# Side-chain replacements in a minibinder against a MaoC family dehydratase

The target is a MaoC family dehydratase from Actinomycetes.

Target sequence: MHLADQESAGHSMIDRAPVPTAFFGPVTRSMLSEYAQASGDNNPLHLSDSAAQLAGHREVIAQGMLSMAFVGRWVTSWCPLEELRSLNSRFTAPTPLGSRLRCEGYISSAHQGSVTVAYTVTIEKREVVTITGTVVVDSVALERFAGGRDRYPEICGSRTDVGDRGHADRTGTSTRHRLPEA

Starting binder sequence: MSVTVDVRDEELDDEVVARITVRREDGRIEVNIEFIRPDPDKPLTVVDEDYAAAVAKAIKKLA

The two are predicted to dock like this:
């Protein structure tokens, strides 16, 4: 019973391509210290190699929320804020210093009014999943995946595209696709 | 057990713009952010100091 409504609605619409893949890193000590300053989280696991080693790590590890900030940038690269309903993250492994991260997602269900995107964040080379989660967005986003997937922005290596207006993408125009393409 | 912390926008009379719930399950942290007042003219990032501080506060309360 818990999934009956989802099954009936979602099955009729689901034949989805994945959302764009994004990359982040390498994680640096300056990133860790800047996040600690901004958040007020002075946990020494992220700032002192000695403390991290006492806790069983080789050196400092990233805050989980630093990786989640990367997820936030990934989401907003393909979803305007007014369509974003929720972001869920479950932390499944620590992220070591120097890690490069890959965020991959796919539409896992669609209902009247909303679309759920499942995603993972993986530490490259080791291929360890550090975050699993979901993003829930307004169903208008489904039109972008079904009709507009030919040319959506790549966010890999494109840190300067924060100024793009996402709402232009919903009509299938090329404006957004041009600027952040790698 | 879970802890919920509100993110507020002081330019909007400290209205709640997002709600962050943090819980520990099977030794792992789960964070959920509900976006209550998305402003299409004011892009929010998850790195924003208010979100970072709210999550850090919620994690401390779980301990």
């Amino acid at each position: 019973m818990h999934l009956a409504d989802q099954e009936s609605a979602g099955h009729s619409m689901i034949d989805r391509a994945p959302v764009p893949t994004a990359f982040f890193g390498p994680v640096t000590r300056s990133m860790l210290s800047e996040y600690a300053q901004a958040s007020g989280d002075n946990n020494p696991l992220h700032l002192s190699d000695s403390a991290a080693q006492l806790a069983g790590h080789r050196e400092v590890i990233a805050q989980g929320m630093l990786s989640m900030a990367f997820v936030g940038r990934w989401v907003t690269s393909w979803c305007p804020l007014e369509e974003l309903r929720s972001l869920n993250s479950r932390f499944t492994a620590p992220t070591p210093l120097g890690s490069r991260l890959r965020c991959e997602g796919y539409i896992s269900s669609a209902h009247q009014g909303s679309v759920t995107v499942a995603y993972t964040v993986t530490i490259e080379k080791r291929e360890v999943v550090t975050i699993t989660g979901t993003v829930v967005v307004d169903s208008v986003a489904l039109e972008r995946f079904a009709g507009g997937r030919d040319r959506y922005p790549e966010i890999c290596g494109s840190r300067t595209d924060v100024g793009d207006r996402g709402h232009a993408d919903r009509t299938g125009t090329s404006t957004r696709h041009r600027l952040p393409e790698a | 057990m879970s802890v919920t912390v509100d993110v507020r926008d002081e330019e909007l009379d400290d209205e709640v713009v997002a709600r962050i719930t943090v819980r520990r399950e099977d030794g792992r942290i789960e964070v959920n952010i509900e976006f209550i007042r998305p402003d299409p003219d004011k892009p929010l990032t998850v790195v924003d100091e208010d979100y970072a501080a709210a999550v850090a506060k919620a994690i401390k309360k779980l301990a």

All structures here are computed, and each effect on binding is a prediction drawn from the modelled interface rather than a measurement.

## Mutant 1: V46→A

V46→A is predicted to be neutral for binding. In the binder's helix, V46 rests against the target's A69, whereas the shorter alanine makes no lasting contact. Binder L44 meanwhile settles against target T76, which may offset the loss. The starting design remains the parent.

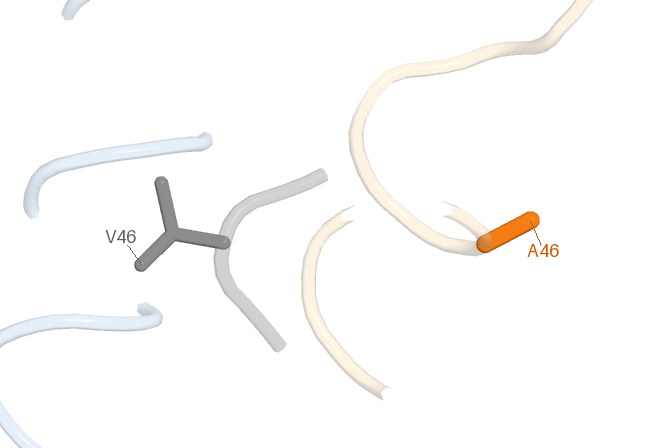
V46→A, with the old binder overlaid on the new pose, the old side chain gray and the new one orange; target residues, blue in these close-ups, are too distant to appear. Dashes in these pictures mark polar contacts in a single prediction; the discussion ignores those that don't recur across predictions.

## Mutant 2: N32→S and F35→W

Note on N32→S with F35→W: predicted binding goes down. Both lie in the binder's third strand, which pairs with a target strand. Serine preserves the hydrogen bond to target N88. Tryptophan keeps the backbone bond to target R85 but no longer packs against that residue, and the binder shifts. The larger ring may fit poorly, although the two replacements cannot be separated. Neither is kept.

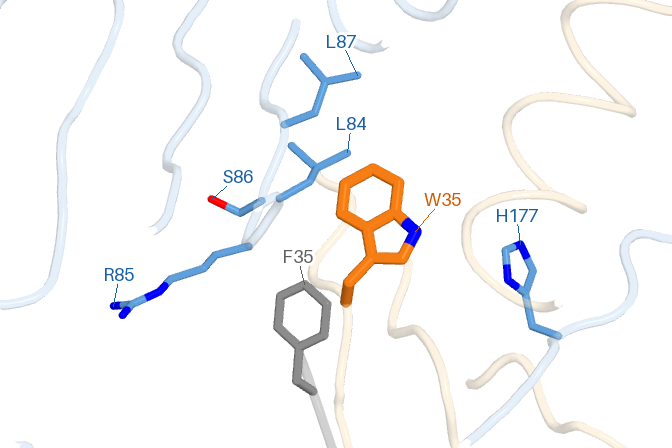
F35→W beside target L84, R85, S86 and L87, with the old binder overlaid on the new pose.

## Mutant 3: E49→D and A53→E

Introducing E49→D and A53→E into the helix is expected to leave binding intact. The shorter aspartate loses glutamate's contact with target A38, while position 53 only grazes target S39 with either side chain. The A38 contact appears dispensable here, and the parent stands.

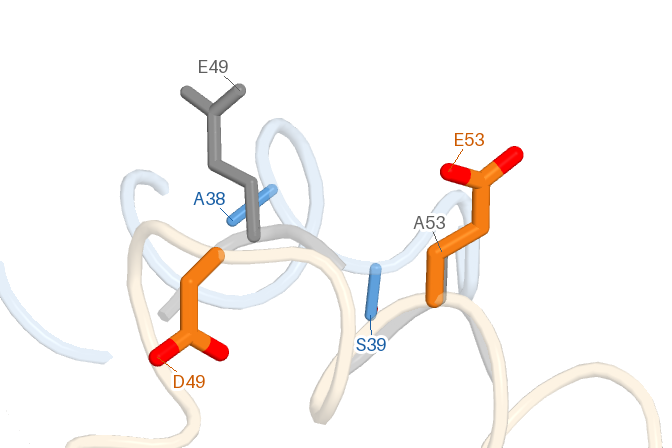
E49→D and A53→E with target A38 and S39.

## Mutant 4: E34→S

E34→S is neutral for predicted binding. Glutamate and serine alike only brush the target's R85 and S86 from the third strand. Despite the nearby arginine, the negative charge seems to contribute little. The parent is unchanged.

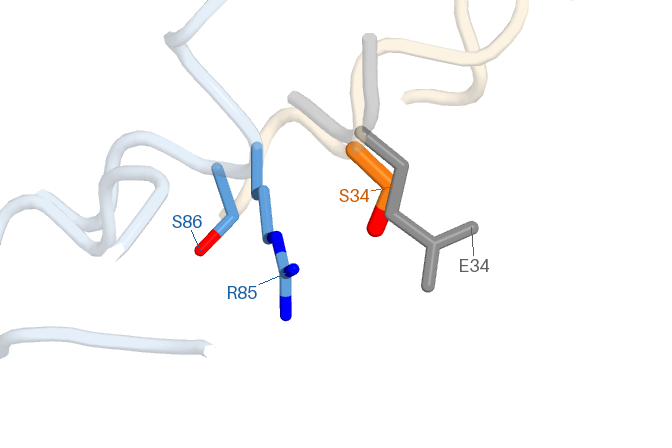
E34→S near target R85 and S86.

## Mutant 5: F35→H and E49→P

Note on F35→H with E49→P: modelled binding falls. Histidine hydrogen-bonds to the backbone of target L84 and touches L81, but gives up phenylalanine's packing against L84, S86 and L87. Proline barely reaches target A38, and the pose moves. A polar ring among leucines could be responsible, as could a proline disturbing the helix. The pair is discarded.

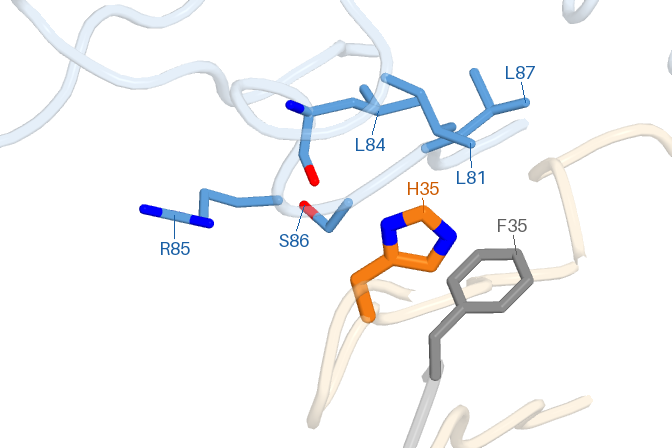
F35→H with target L81 and L84 through L87.

## Mutant 6: P40→A

Introducing P40→A leaves predicted binding much as it was. This binder loop position loses its contact with target E82, while binder A53 comes to rest on target S39. Neither the proline's rigidity nor its contact appears essential. The parent stays.

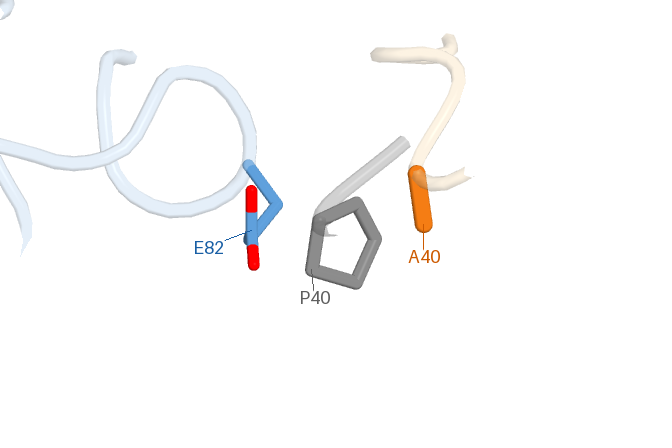
P40→A near target E82.

## Mutant 7: L44→Y

L44→Y is computed to be neutral for binding. The helix leucine lies just within reach of target T76 and L81, and tyrosine is similarly loose against R73 and T76. The binder shifts, bringing its V46 against target L81 and L84, but the added bulk seems to find no snug site. Leucine is retained.

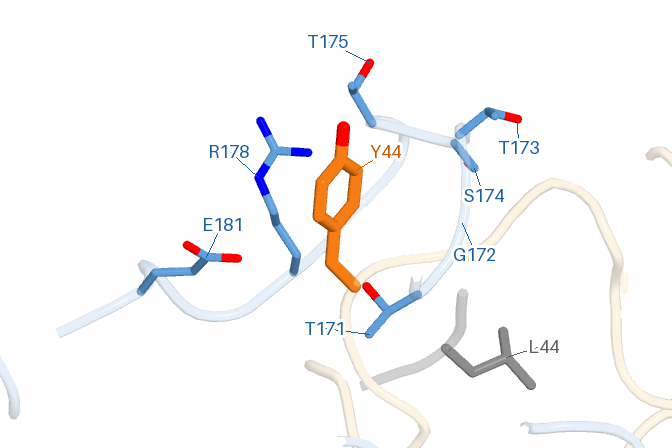
L44→Y with target T171 through T175, R178 and E181, the old binder overlaid on the new pose.

## Mutant 8: E49→F

Note on E49→F: predicted binding stays put. Phenylalanine keeps the contact with target A38 and adds Y35, while binder L44 meets target T76. An aromatic ring might suit a neighboring tyrosine, but these extra contacts bring no clear benefit, and the parent is retained.

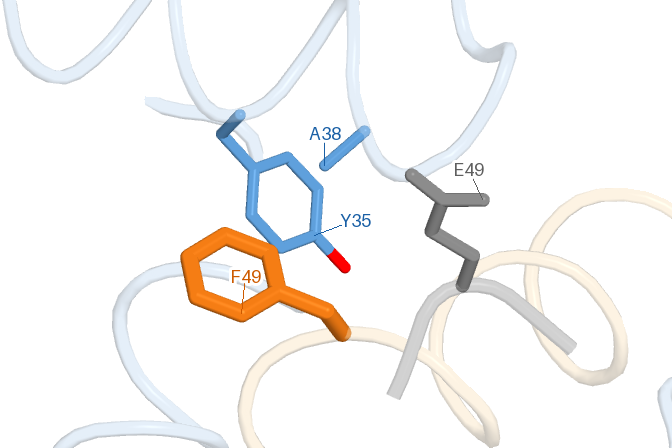
E49→F beside target Y35 and A38.

## Mutant 9: F35→K

Introducing F35→K is predicted to lower binding sharply. Lysine keeps the backbone bond to target R85 and finds another hydrogen bond to the backbone of E82, but loses the packing against S86 and L87. The pose shifts, and binder P38 leaves target L81. This single replacement shows that position 35 matters, probably because a flexible, charged chain cannot cover the leucine-rich surface as a nonpolar ring does. Phenylalanine stays.

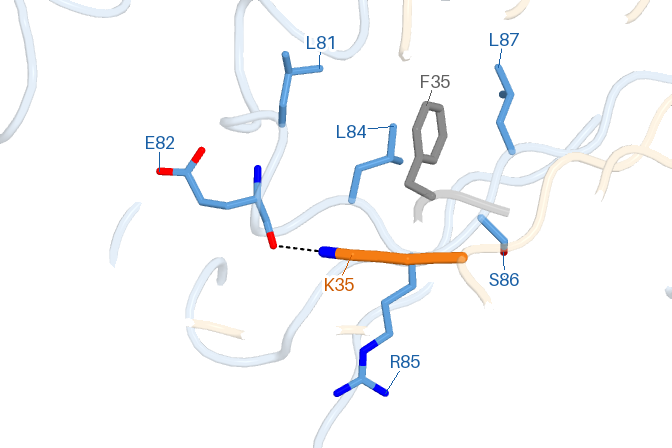
F35→K with target L81, E82 and L84 through L87.

## Mutant 10: E30→V

E30→V is favorable for predicted binding. In the third strand, glutamate touches and hydrogen-bonds to target N88, whereas valine packs against target R90. The binder shifts, and E25 in its second strand forms a salt bridge with R90. Valine's β-branched side chain favors strand geometry and can lie along the hydrocarbon stem of an arginine, leaving the charged tip free for a partner. This arrangement plausibly outweighs the lost hydrogen bond. The mutant becomes the parent.

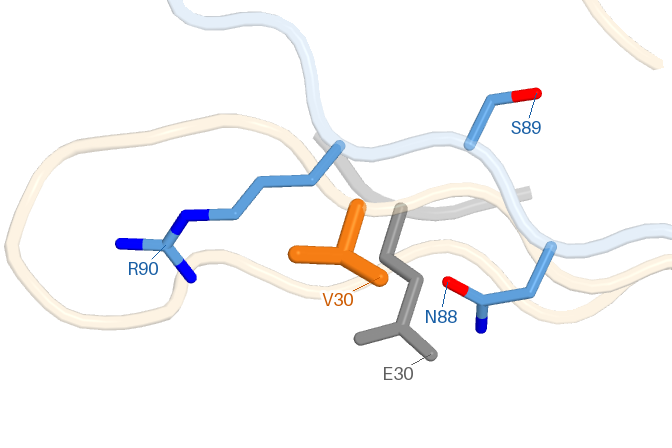
E30→V with target N88, S89 and R90.

## Mutant 11: A56→R

Note on A56→R: computed binding holds steady. The helix alanine scarcely touches target D41 and M65, while arginine hydrogen-bonds to target Y35 and packs against S39 and M65. However, binder V31 loses its contact with target F91, and binder A52 with target Y35. The gains and losses may cancel, and alanine is retained.

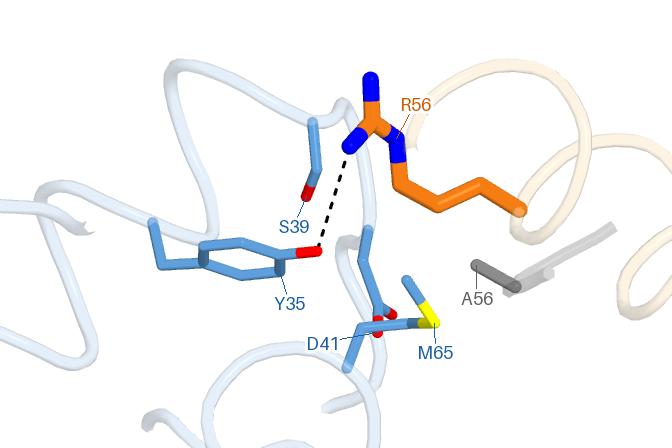
A56→R with target Y35, S39, D41 and M65.

## Mutant 12: V47→H and Y51→R

Introducing V47→H and Y51→R is expected to lower binding greatly. Neither helix position has a lasting target contact in the parent, and afterward the arginine merely grazes target G72. Direct contacts therefore do not explain the result. The pose shifts, perhaps because the original residues support the binder's own fold. Both replacements are dropped.

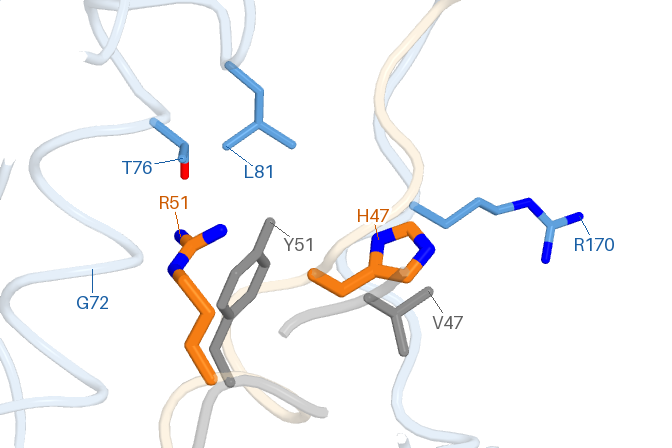
V47→H and Y51→R with target G72, T76, L81 and R170, the old binder overlaid on the new pose.

## Mutant 13: T45→D and D48→M

The pair T45→D and D48→M is predicted to be favorable for binding. Neither original residue holds a steady contact with the target. Now D45 packs against target A69 and R73 and forms a salt bridge with the arginine, while M48 lies against target M65, M68 and A69. As the pose adjusts, binder L44 settles onto target G72, V75 and T76, although binder I33 leaves target M68.

The chemistry is complementary, with an acid facing a base and a pliable nonpolar chain facing a methionine-rich patch. Together they appear to seat the binder's helix against the target's, though neither can be credited alone. Both pass into the new parent.

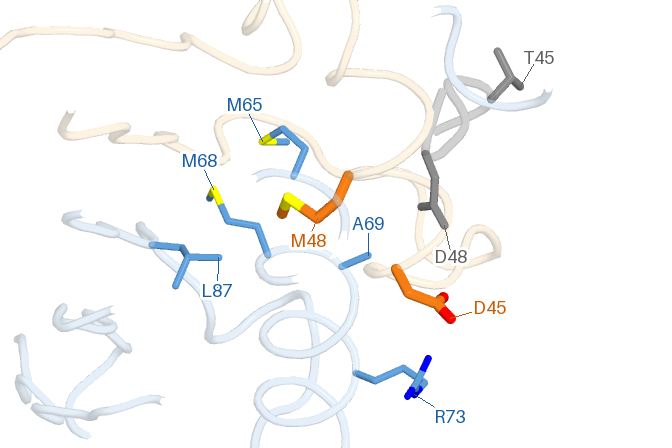
T45→D and D48→M with target M65, M68, A69, R73 and L87, the old binder overlaid on the new pose.

## Mutant 14: K42→M

Note on K42→M: predicted binding scarcely moves. Lysine and methionine both just skim target L81 from a binder loop. The position is probably too peripheral for a nonpolar side chain to help, and the parent stands.

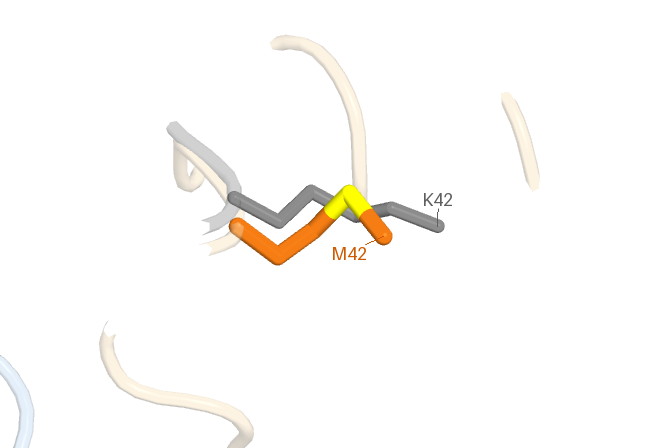
K42→M, with no target residue near enough to be drawn.

## Mutant 15: F35→Y and D45→Y

Introducing F35→Y and D45→Y lowers modelled binding. The binder's Y35 retains the backbone bond to target R85 but loses L87. Its Y45 still touches target R73, without the salt bridge or the A69 contact. Binder M48 also leaves target M65, and binder E49 leaves target A38 and S39. Poorer fit at position 35, lost charge pairing at 45, or both may be responsible. Neither is carried forward.

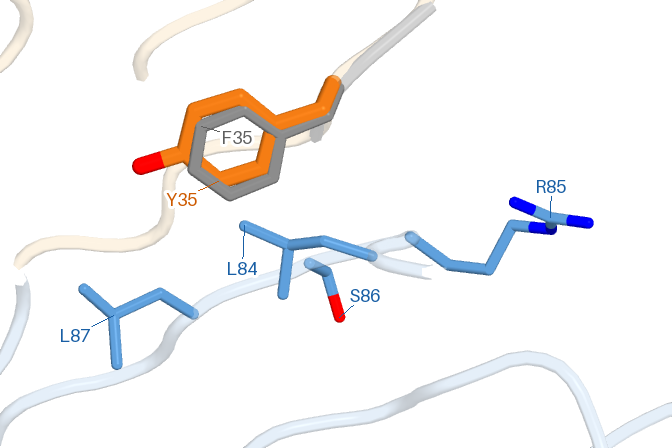
F35→Y with target L84 through L87, the old binder overlaid on the new pose.

## Mutant 16: V31→I

V31→I is expected to be neutral for binding. Isoleucine preserves this strand position's backbone bond to target S89 and its packing against F91, though the M68 contact disappears. Both side chains are nonpolar and β-branched, which may explain the tolerance. Valine stays.

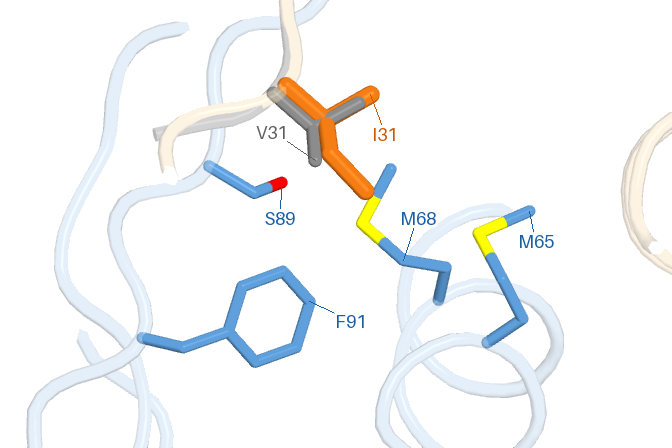
V31→I with target M65, M68, S89 and F91.

## Mutant 17: N32→H and D45→E

Note on N32→H with D45→E: predicted binding is essentially unchanged. Histidine takes over the hydrogen bond to target N88, and glutamate reproduces aspartate's packing against target A69 and salt bridge with R73. The flexible arginine can apparently accommodate either length of acid. The parent is kept.

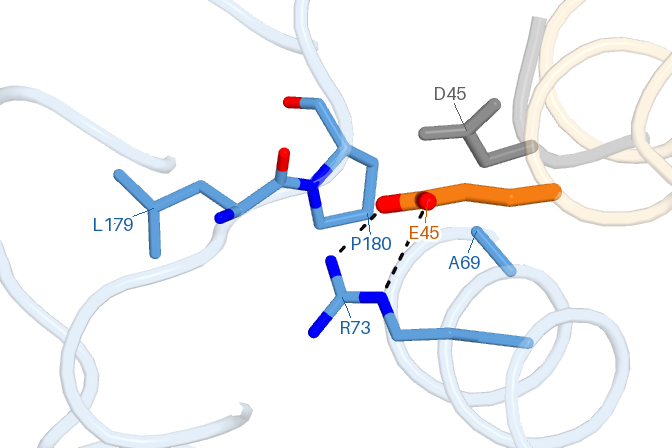
D45→E with target A69, R73, L179 and P180.

## Mutant 18: N32→H

Introducing N32→H alone is predicted to leave binding intact. The hydrogen bond to target N88 persists, and binder P38 regains its contact with target L81. Histidine seems an adequate polar substitute for asparagine but offers no clear advantage, so the parent remains.

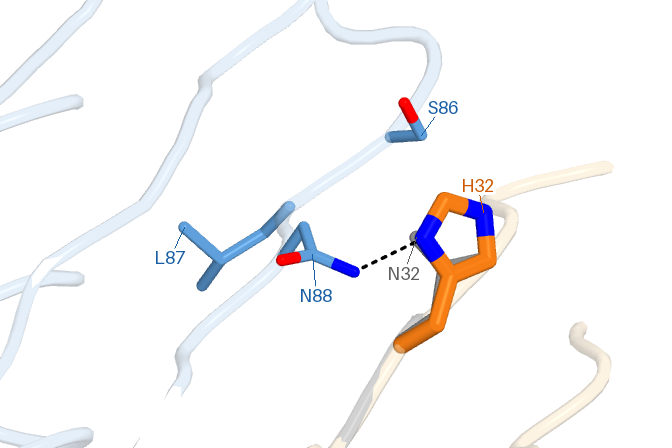
N32→H with target S86, L87 and N88.

## The resulting design

The best design is mutant 13, which carries E30→V, T45→D and D48→M. Its interface is modelled with confidence, and its predicted binding is far better than that of the starting design.

Final binder sequence: MSVTVDVRDEELDDEVVARITVRREDGRIVVNIEFIRPDPDKPLDVVMEDYAAAVAKAIKKLA

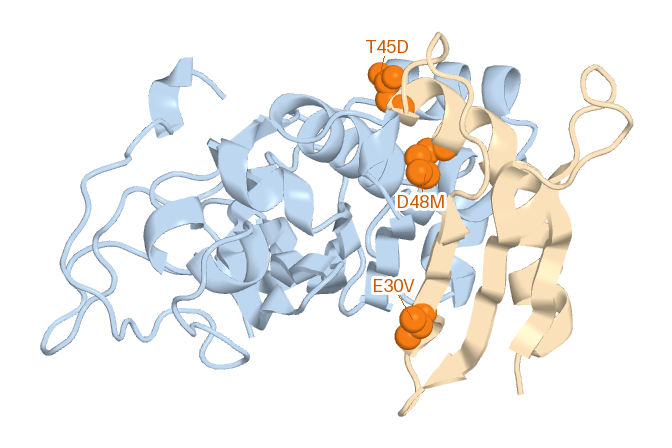
The final complex, with the target pale blue, the binder pale orange and the side chains that differ from the start shown as orange spheres.

## What the target wants from a binder

The predictions favor a binder that pairs a strand with the target's strand and lays a helix across the neighboring helical surface. Backbone hydrogen bonds join binder I29, V31, I33 and F35 to target F91, S89, L87 and R85, respectively. Along this strand, the models favor phenylalanine at 35 against target L84 through L87, and valine at 30 against target R90, with binder E25 supplying the opposite charge. Position 31 accepts valine or isoleucine, and position 32 accepts asparagine or histidine as a partner for target N88.

On the helix, the favored combination is an acid at 45, either aspartate or glutamate, facing target R73, and methionine at 48 against target M65, M68 and A69. Binder L44 extends this packing toward target V75 and T76. The replacements tried at binder positions 34, 40, 42, 46, 53 and 56 make little predicted difference, as do aspartate and phenylalanine at 49.

The predictions argue most clearly against lysine at 35. Tryptophan, histidine and tyrosine there also appear only in mutants predicted to bind less well, though each comes with a second replacement, including proline at 49 and tyrosine at 45. The models also strongly disfavor V47→H together with Y51→R, a warning that residues with no steady target contact are not necessarily free to change.